How does a binder hold a surface where charged groups sit beside residues with almost no side chain to grasp? This site on an M57 family metalloprotease from Myxococcus combines a helix bearing acidic, amide and nonpolar groups, a loop glycine, and strands that present a lysine and a threonine. The binder is a nanobody of 116 residues. Every structure and binding outcome described here is computed, not measured.

Target sequence, possibly one domain of the protein: MENEEIISNLIEAGYPAKDIQVINEAVFVGGDTRVTLQASREMLQAPPGSAEHYRTTNLVGPSVTKICLNPSASFNTYPKLSQGLDMAIDNYNALGLRFTFARGPTTGCSANIDMVTTTQDHS

Starting nanobody: EVQLVESGGGLVQAGGSLRLSCAASGSISSVRVMGWYRQAPGKQRVVVASILSSGSTKYSNSVKGRFTISRDNAKNTVYLQMNSLKPEDTAVYYCWLLDSGGDKYWGQGTQVTVSS

A model of the two together, with the target as the first chain:
Amino acid sequence: MENEEIISNLIEAGYPAKDIQVINEAVFVGGDTRVTLQASREMLQAPPGSAEHYRTTNLVGPSVTKICLNPSASFNTYPKLSQGLDMAIDNYNALGLRFTFARGPTTGCSANIDMVTTTQDHS
Amino acid sequence: EVQLVESGGGLVQAGGSLRLSCAASGSISSVRVMGWYRQAPGKQRVVVASILSSGSTKYSNSVKGRFTISRDNAKNTVYLQMNSLKPEDTAVYYCWLLDSGGDKYWGQGTQVTVSS
Repeated sequence: MENEEIISNLIEAGYPAKDIQVINEAVFVGGDTRVTLQASREMLQAPPGSAEHYRTTNLVGPSVTKICLNPSASFNTYPKLSQGLDMAIDNYNALGLRFTFARGPTTGCSANIDMVTTTQDHS
Repeated sequence: EVQLVESGGGLVQAGGSLRLSCAASGSISSVRVMGWYRQAPGKQRVVVASILSSGSTKYSNSVKGRFTISRDNAKNTVYLQMNSLKPEDTAVYYCWLLDSGGDKYWGQGTQVTVSS
């Protein structure tokens, strides 16, 4: 799923996991800035010493290996969303990349990303 | 709990074939992904192939077309058929499993050595 790649790219680029959310199936930073797949990939191409490096002193270090996606109760009431999340996690984890995603809440999480739905997005 | 038992490694000439096996025992319902990593001397462990519980497969580019991963669901066993082996395939091969909680498990590893 694109969201797992976006989140992985943001963490690799130095964003703090606490500033990342999934809202209505889109990835946001800082509560209101949507990050697209292309934007996340461009952040990885930024040279060291860019504005992103100003934040690296406060970020999850190289020990981040398990990223937990924590869906809200309302998210879980939609079977297609819940099943889609499980399929996306499996497909991403099968690539064997540096980060592993898990459905949370659970133990052993190196990072926690909230997944919420709002009434403002009636899709 | 899930335990992994590997077999099938050994010494083979370049161009030859080997078949690795890995049997998983324990709770079957918690298994989401099985696969193989390898670690060559002095290098990092890298993914070789994986198979989802659905049967969907993924391969690294370096082995695509030469290696085939398969799974026997009745035996909870994953196989790696390795054909057209090259000296670059020399490594310790680890079976791995990912459960529904996002936890990874590895076997003890089996040595594969491909001589020129």

Residues are numbered sequentially along each chain, not by an antibody scheme. In the starting model, R32 of CDR1 forms a salt bridge with target D90, and V33 rests on target A94. In CDR2, S50 touches target A94 and hydrogen-bonds to its backbone, L52 covers target D90 and A94, and K58 lies along target N91, A94 and L95. Framework V47 meets target G96. In CDR3, L98 sits against target N93 and T100, while target K66 engages the backbone of binder G101 and the charge of binder D103.

## Variant 1

In which direction does G102L push predicted binding?

Result: Downward. Binder G102, in CDR3, only grazes target K66, T100 and A102, and with leucine there the nanobody cannot be placed reliably. The loop may need glycine's flexibility, or there may be little room for a side chain. The starting design is kept.

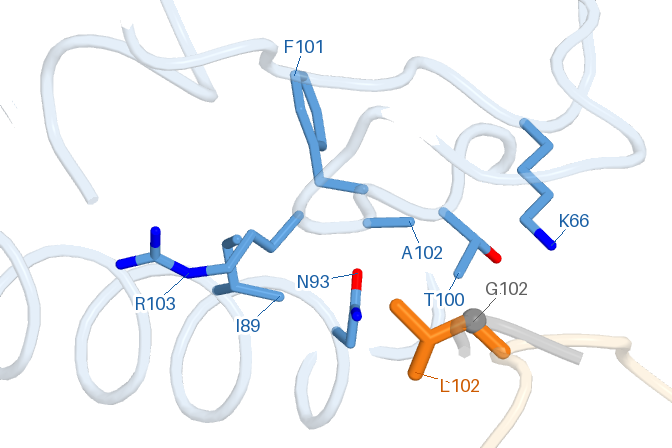
G102L beside target K66, T100 and A102, with the old side chain gray, the new one orange and target residues blue. Dashes in these pictures mark polar contacts in a single prediction; the text follows the consensus of the predictions, so the two can differ.

## Variant 2

Is S50A/L52F/G101V predicted to be favourable or unfavourable for binding?

Result: Unfavourable. The edits remove the hydroxyl that bonds to target A94, put a ring where leucine covered target D90 and A94, and add a branched side chain where the CDR3 backbone meets target K66. No dependable complex emerges to show which change matters, and none is kept.

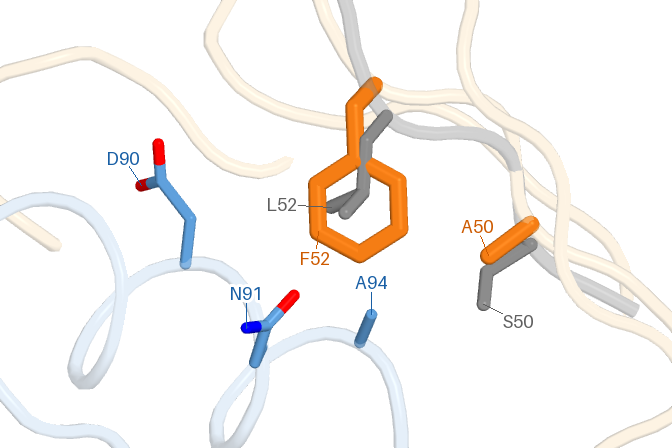
L52F and S50A with target D90, N91 and A94.

## Variant 3

Is the S50N/L98P/G102T variant expected to bind less well than the best design so far?

Result: Yes, less well. Binder S50 touched target A94, L98 lay against target N93 and T100, and G102 skimmed the strands; their replacements have no trustworthy placement. Proline and threonine both restrict the backbone, so a distorted CDR3 is one possible cause. The starting design stays.

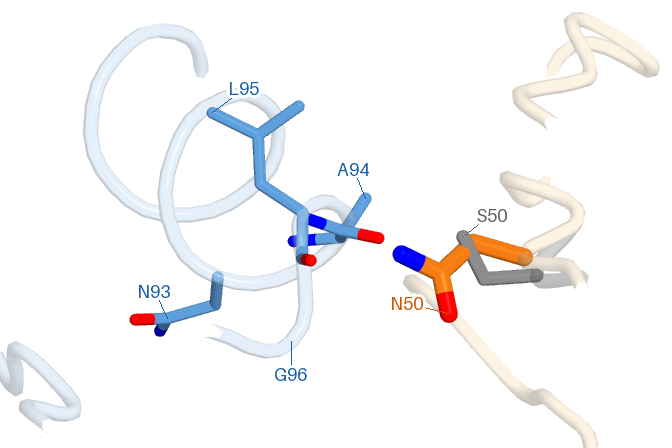
S50N near target N93, A94, L95 and G96, with the variant laid onto the earlier design's pose.

## Variant 4

If the V33F/L98I/G102M variant were made, would it be expected to lose grip on the target?

Result: Yes, its predicted grip would loosen. A large ring replaces the valine on target A94, the leucine on target N93 and T100 changes shape, and binder position 102 gains a long side chain. The binding arrangement becomes uncertain. Crowding is plausible, but the edits cannot be judged separately, and the variant is dropped.

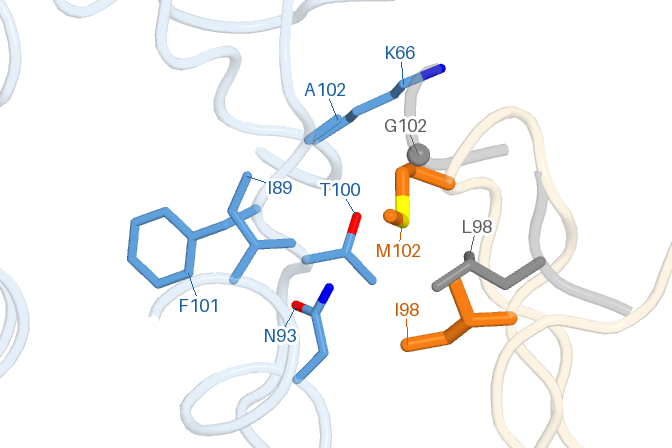
G102M and L98I with target K66, N93, T100 and A102.

## Variant 5

Would S50A/L52I/S53K give a stronger or weaker predicted binder?

Result: Stronger. All three edits lie in CDR2. Binder A50 still touches target A94 but loses the hydrogen bond, and I52 keeps target D90 while leaving A94. Binder position 53 has no steady contact before or after, and K58 lets go of target N91. These losses do not explain the gain. All three edits are carried forward in the best design so far.

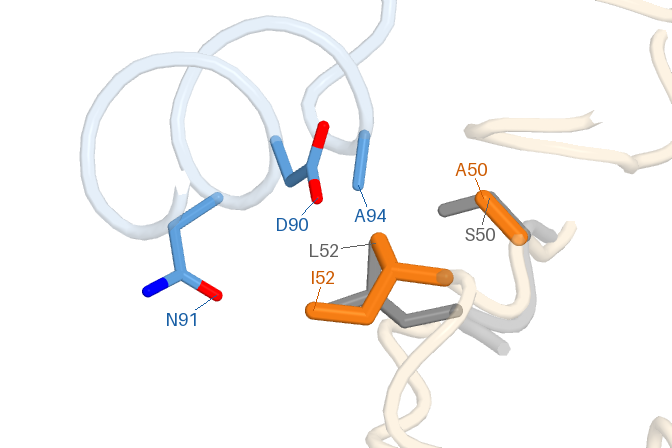
L52I and S50A with target D90, N91 and A94.

## Variant 6

Is the modelled interaction with the target likely to be reinforced by R32H?

Result: No, likely undermined severely. Binder R32 forms a salt bridge with D90 on the target helix, and with histidine there no convincing complex is found. Histidine is shorter and mostly uncharged at neutral pH, which suggests that arginine's reach, its charge or both are needed. R32 stays.

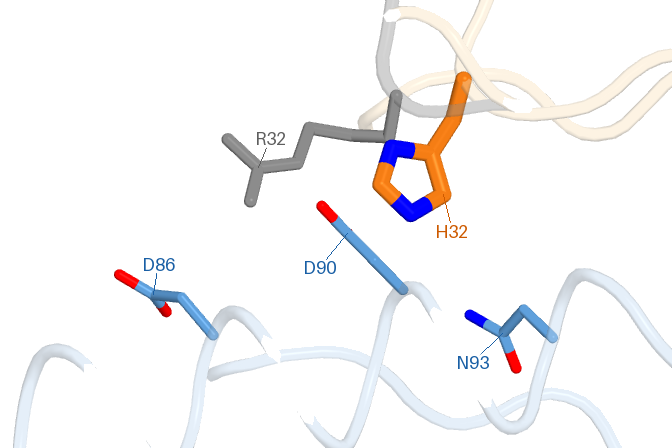
R32H with target D86, D90 and N93.

## Variant 7

In which direction does L98Y push computed binding?

Result: Nowhere; it stays about level. Leucine touches target N93 and T100, whereas tyrosine lies against target I89 and N93 and hydrogen-bonds to N93 and the backbone of target F101. Binder V33 also reaches target D90, and binder I52 and K58 reach target N91. The cost of stripping water from polar groups may offset the new bonds. The edit is not adopted.

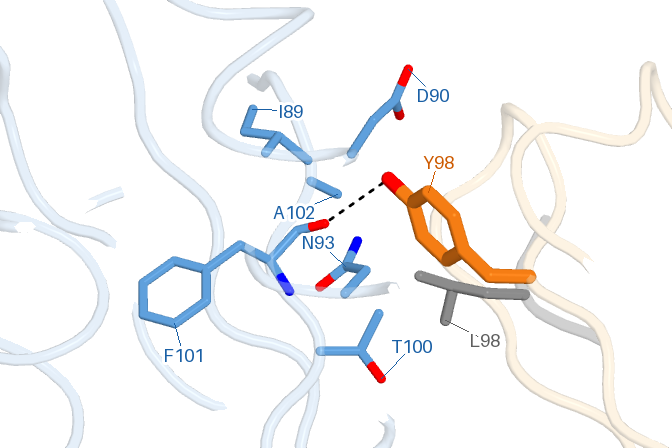
L98Y with target I89, N93, T100 and F101, with the old binder laid onto the new pose.

## Variant 8

Is R32L/G101R/G102D favourable or unfavourable for predicted binding?

Result: Strongly unfavourable. The nanobody has no clear position on the target. Leucine cannot reproduce the salt bridge to target D90, the new arginine brings positive charge near target K66, and aspartate replaces a flexible CDR3 glycine. Losing the bridge would fit the R32H result, though any of these edits could contribute. None is kept.

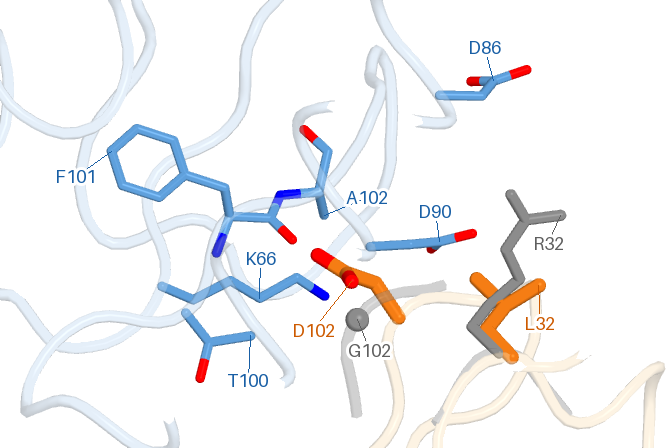
G102D and R32L near target K66, D86, D90 and T100, with the variant laid onto the earlier design's pose.

## Variant 9

Is the V33S/L98K/G101S variant predicted to bind less well than the best design so far?

Result: Yes, far less well. Binder V33 and L98 supplied nonpolar surface against target A94, N93 and T100, and the G101 backbone bonded to target K66. The new contacts cannot be read reliably. A small polar serine and a charged lysine probably replace that packing poorly. The variant is set aside.

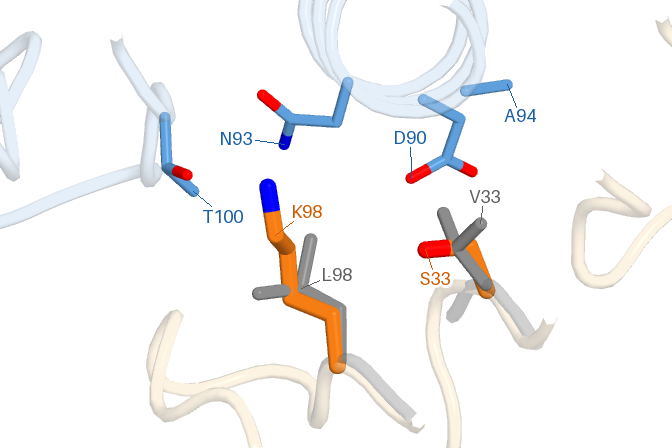
L98K and V33S near target D90, N93, A94 and T100, with the variant laid onto the earlier design's pose.

## Variant 10

If the A50S variant were made, would it be expected to lose grip on the target?

Result: No, its predicted grip stays about the same. Restoring serine recovers the hydrogen bond to the backbone of target A94 and keeps the packing there. Either small residue seems acceptable, which suggests that the gain in variant 5 owes more to L52I, S53K or both. Binder A50 is retained.

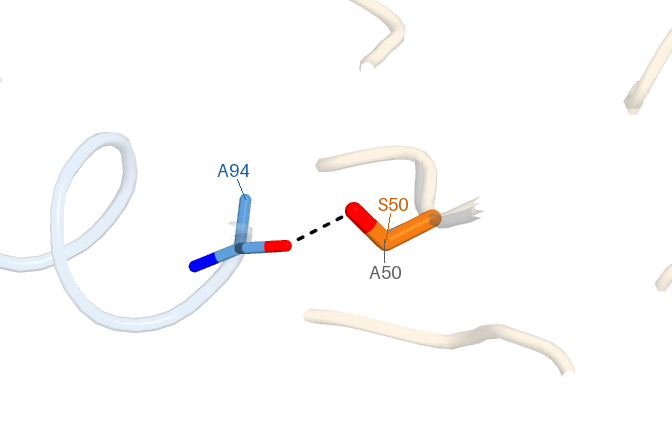
A50S beside target A94, with the old binder laid onto the new pose.

## Variant 11

Would you expect V33T/L98N/D103S to give a stronger or weaker binder?

Result: Much weaker, by prediction. Threonine and asparagine bring polar groups to the patch that met target A94, N93 and T100, while serine cannot form the salt bridge to target K66. No credible arrangement results. Poorer packing and the lost charge pair are both reasonable suspects, and the edits are discarded.

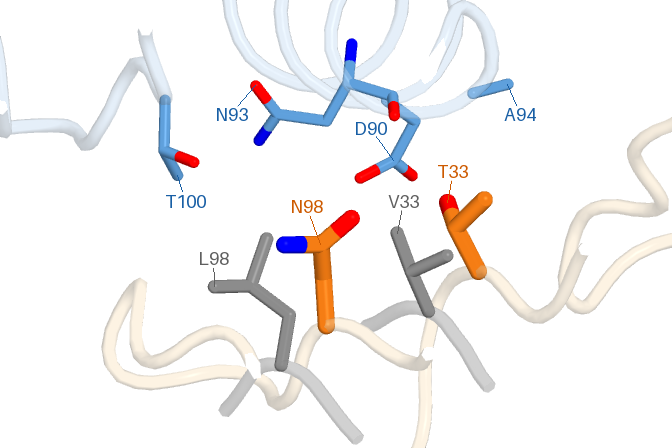
V33T and L98N with target D90, N93, A94 and T100.

## Variant 12

Is the computed interaction likely to be reinforced by A50D/I52F/G102R?

Result: No, likely undermined badly. A carboxylate replaces the methyl group against target A94, a ring replaces the isoleucine on target D90, and arginine enters CDR3 near target K66. Buried charge, crowding or repulsion could each be responsible, but the model is too uncertain to tell. The best design so far is unchanged.

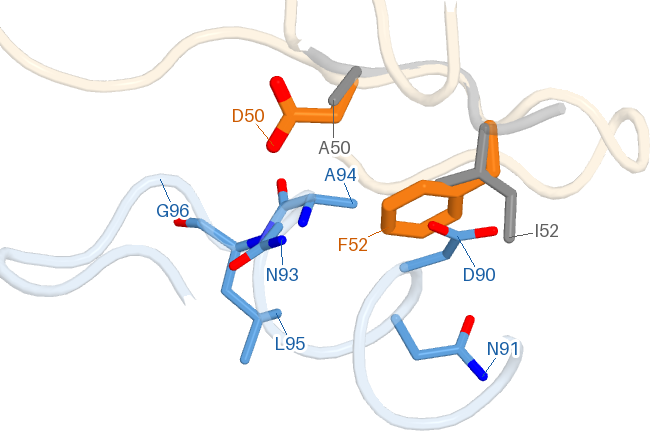
I52F and A50D near target D90, N91 and A94, with the variant laid onto the earlier design's pose.

## Variant 13

In which direction does L98I push predicted binding?

Result: Upward. Isoleucine touches target N93 and T100 just as leucine did, but elsewhere binder V33 gains target N93, K58 regains target N91, and W96 gains target A94. Branching closer to the backbone may let these residues settle against the helix. The edit is carried forward. It also appears in variant 4, where its companions probably caused the decline.

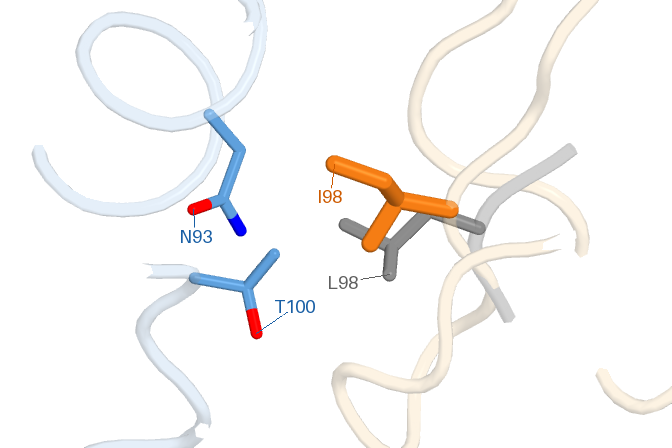
L98I with target N93 and T100.

## Variant 14

Is V31A/M34L/G101D predicted to be favourable or unfavourable for binding?

Result: Neither; it looks neutral. CDR1 positions 31 and 34 have no lasting target contact in either form, and binder D101 keeps the backbone hydrogen bond to target K66. Binder K58 leaves target N91 and A94, and binder G102 loses a backbone hydrogen bond to target T100 present in the best design so far. These losses appear minor or compensated. The edits are not adopted.

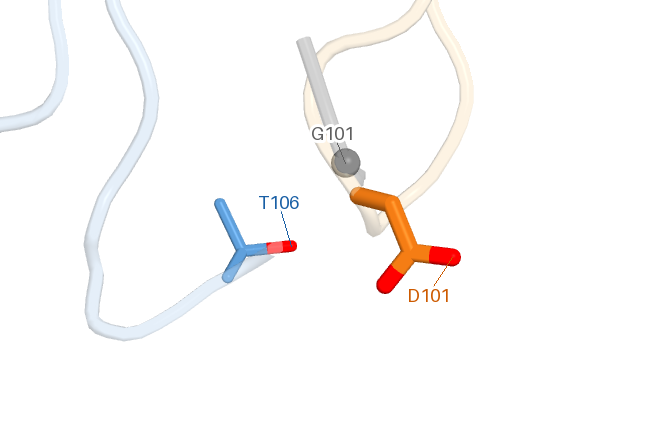
G101D with target T106.

## Variant 15

Is the I52N/W96L/G102W variant expected to bind less well than the best design so far?

Result: Yes, far less well. Binder I52 rested on target D90, W96 of CDR3 covered target A94 and G96, and the G102 backbone bonded to target T100. No well-defined complex remains. Tryptophan at binder position 102 is a plausible cause, given G102L, though the other edits also remove nonpolar surface. None is kept.

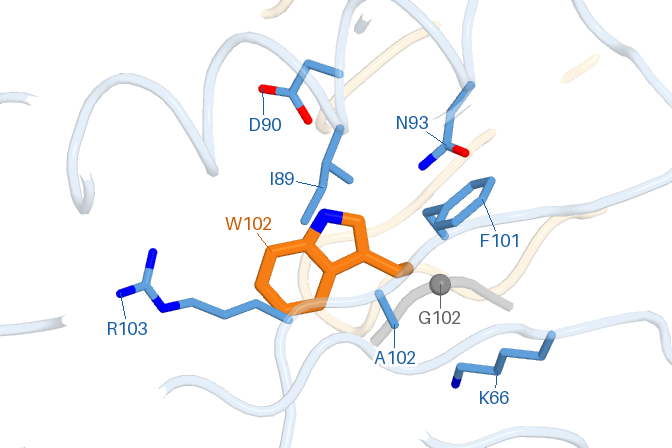
G102W with target K66, N93, F101 and A102.

## Variant 16

If the I52F variant were made, would it be expected to lose grip on the target?

Result: Yes, its predicted grip would loosen sharply. Isoleucine fits against target D90, but with phenylalanine the nanobody finds no reliable seat. Both are nonpolar, and leucine is also accommodated, so the ring's size or shape is the likely problem. The same ring may have hurt variants 2 and 12. Binder I52 stays.

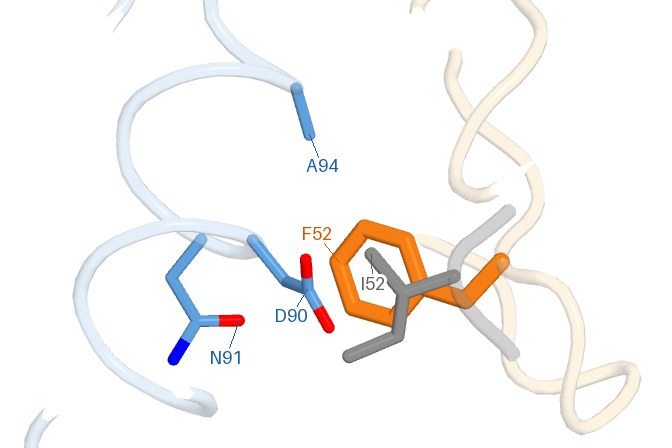
I52F with target D90, N91 and A94.

## Variant 17

Would G101N give a stronger or weaker predicted binder?

Result: Neither; comparable to before. Asparagine preserves the hydrogen bond to target K66, presumably because that bond uses the binder's backbone. Binder position 101 therefore seems able to take a side chain without penalty, but this one brings no clear benefit and is not adopted.

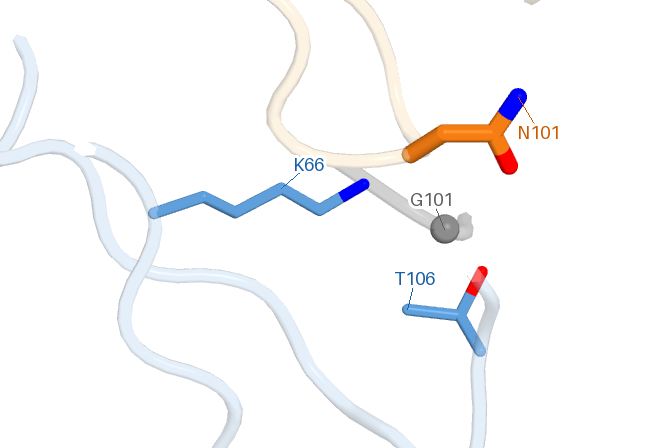
G101N with target K66 and T106.

## Variant 18

Is the modelled interaction likely to be reinforced by V33W/K58R/G102E?

Result: No, likely undermined greatly. All three residues grow: binder V33 against target N93 and A94, K58 along target N91, A94 and L95, and G102 beside target T100. Their new contacts are unresolved. Crowding at binder positions 33 and 102 would fit earlier variants, while the effect of K58R alone is unknown. The variant is dropped.

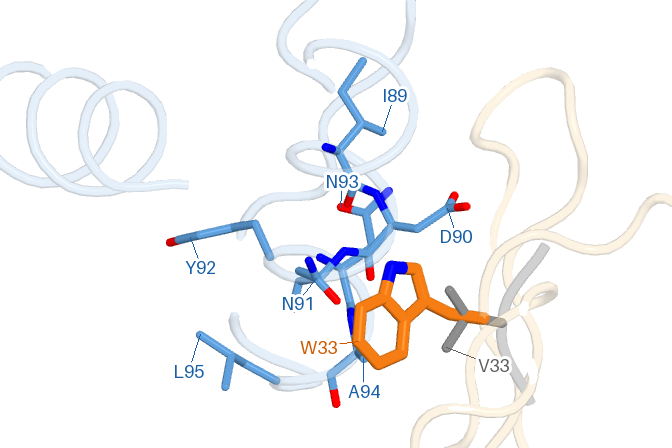
V33W near target D90, N93 and A94, with the variant laid onto the earlier design's pose.

## Variant 19

In which direction does V31A/W96Q/G101D push computed binding?

Result: Upward. Binder D101 keeps the backbone bond to target K66 and adds a hydrogen bond to target T106. Binder Q96 gives up tryptophan's contacts with target A94 and G96, and position 31 still has no steady partner. Binder K104 gains a hydrogen bond to target T100, and V33 trades target N93 for D90. The bonds from binder Y37 to the target G96 backbone and from binder G102 to target T100 disappear.

Variant 14 shares V31A/G101D and looks neutral, which hints at a role for W96Q, but it also carries M34L, so no single edit earns the credit. All three are kept.

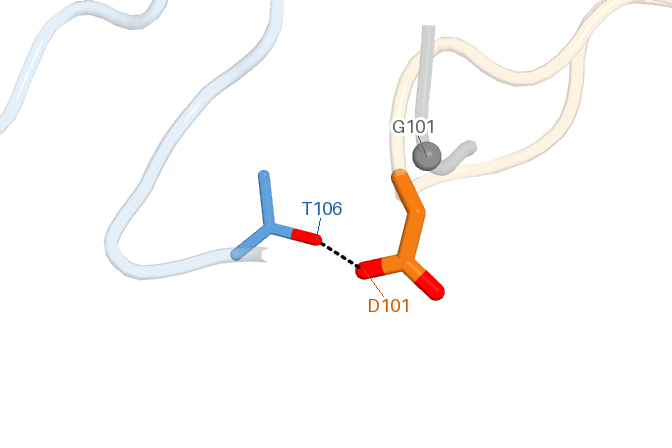
G101D with target T106.

## The final design

Variant 19 is the best overall, carrying V31A/S50A/L52I/S53K/W96Q/L98I/G101D. It is predicted to bind far better than the starting nanobody, although confidence in its modelled interface is only moderate.

Final sequence: EVQLVESGGGLVQAGGSLRLSCAASGSISSARVMGWYRQAPGKQRVVVAAIIKSGSTKYSNSVKGRFTISRDNAKNTVYLQMNSLKPEDTAVYYCQLIDSDGDKYWGQGTQVTVSS

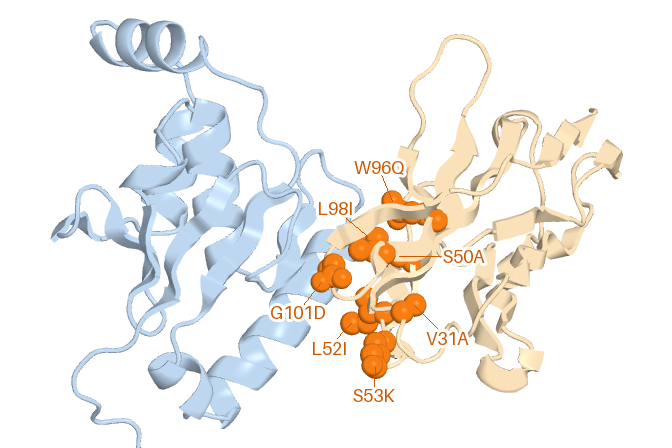
The whole final complex, with the target pale blue, the binder pale orange and side chains that differ from the start as orange spheres.

## What this target wants

The predictions favour compact nonpolar side chains against the target helix, supported by complementary charges. Binder R32 pairs with target D90, and binder D103 with target K66; only the arginine's value is tested by a single edit. The packing comes from V33 on target D90 and A94, alanine or serine at position 50 on target A94, I52 on target D90, and I98 on target N93. Binder K58 lies along the helix, and framework Y37 and V47 cover target G96.

In CDR3, position 101 bonds to target K66 through its backbone and accepts glycine, asparagine or aspartate, the last of which can also reach target T106. Binder K104 adds a hydrogen bond to target T100.

The predictions argue most directly against histidine at binder position 32, phenylalanine at 52 and leucine at 102. Every variant replacing binder G102 or V33 fares worse, as does every one with proline, lysine or asparagine at 98, although nearly all of that evidence comes from combined edits. Extra hydrogen bonds alone do not reliably improve predicted binding here, so side-chain shape deserves attention first.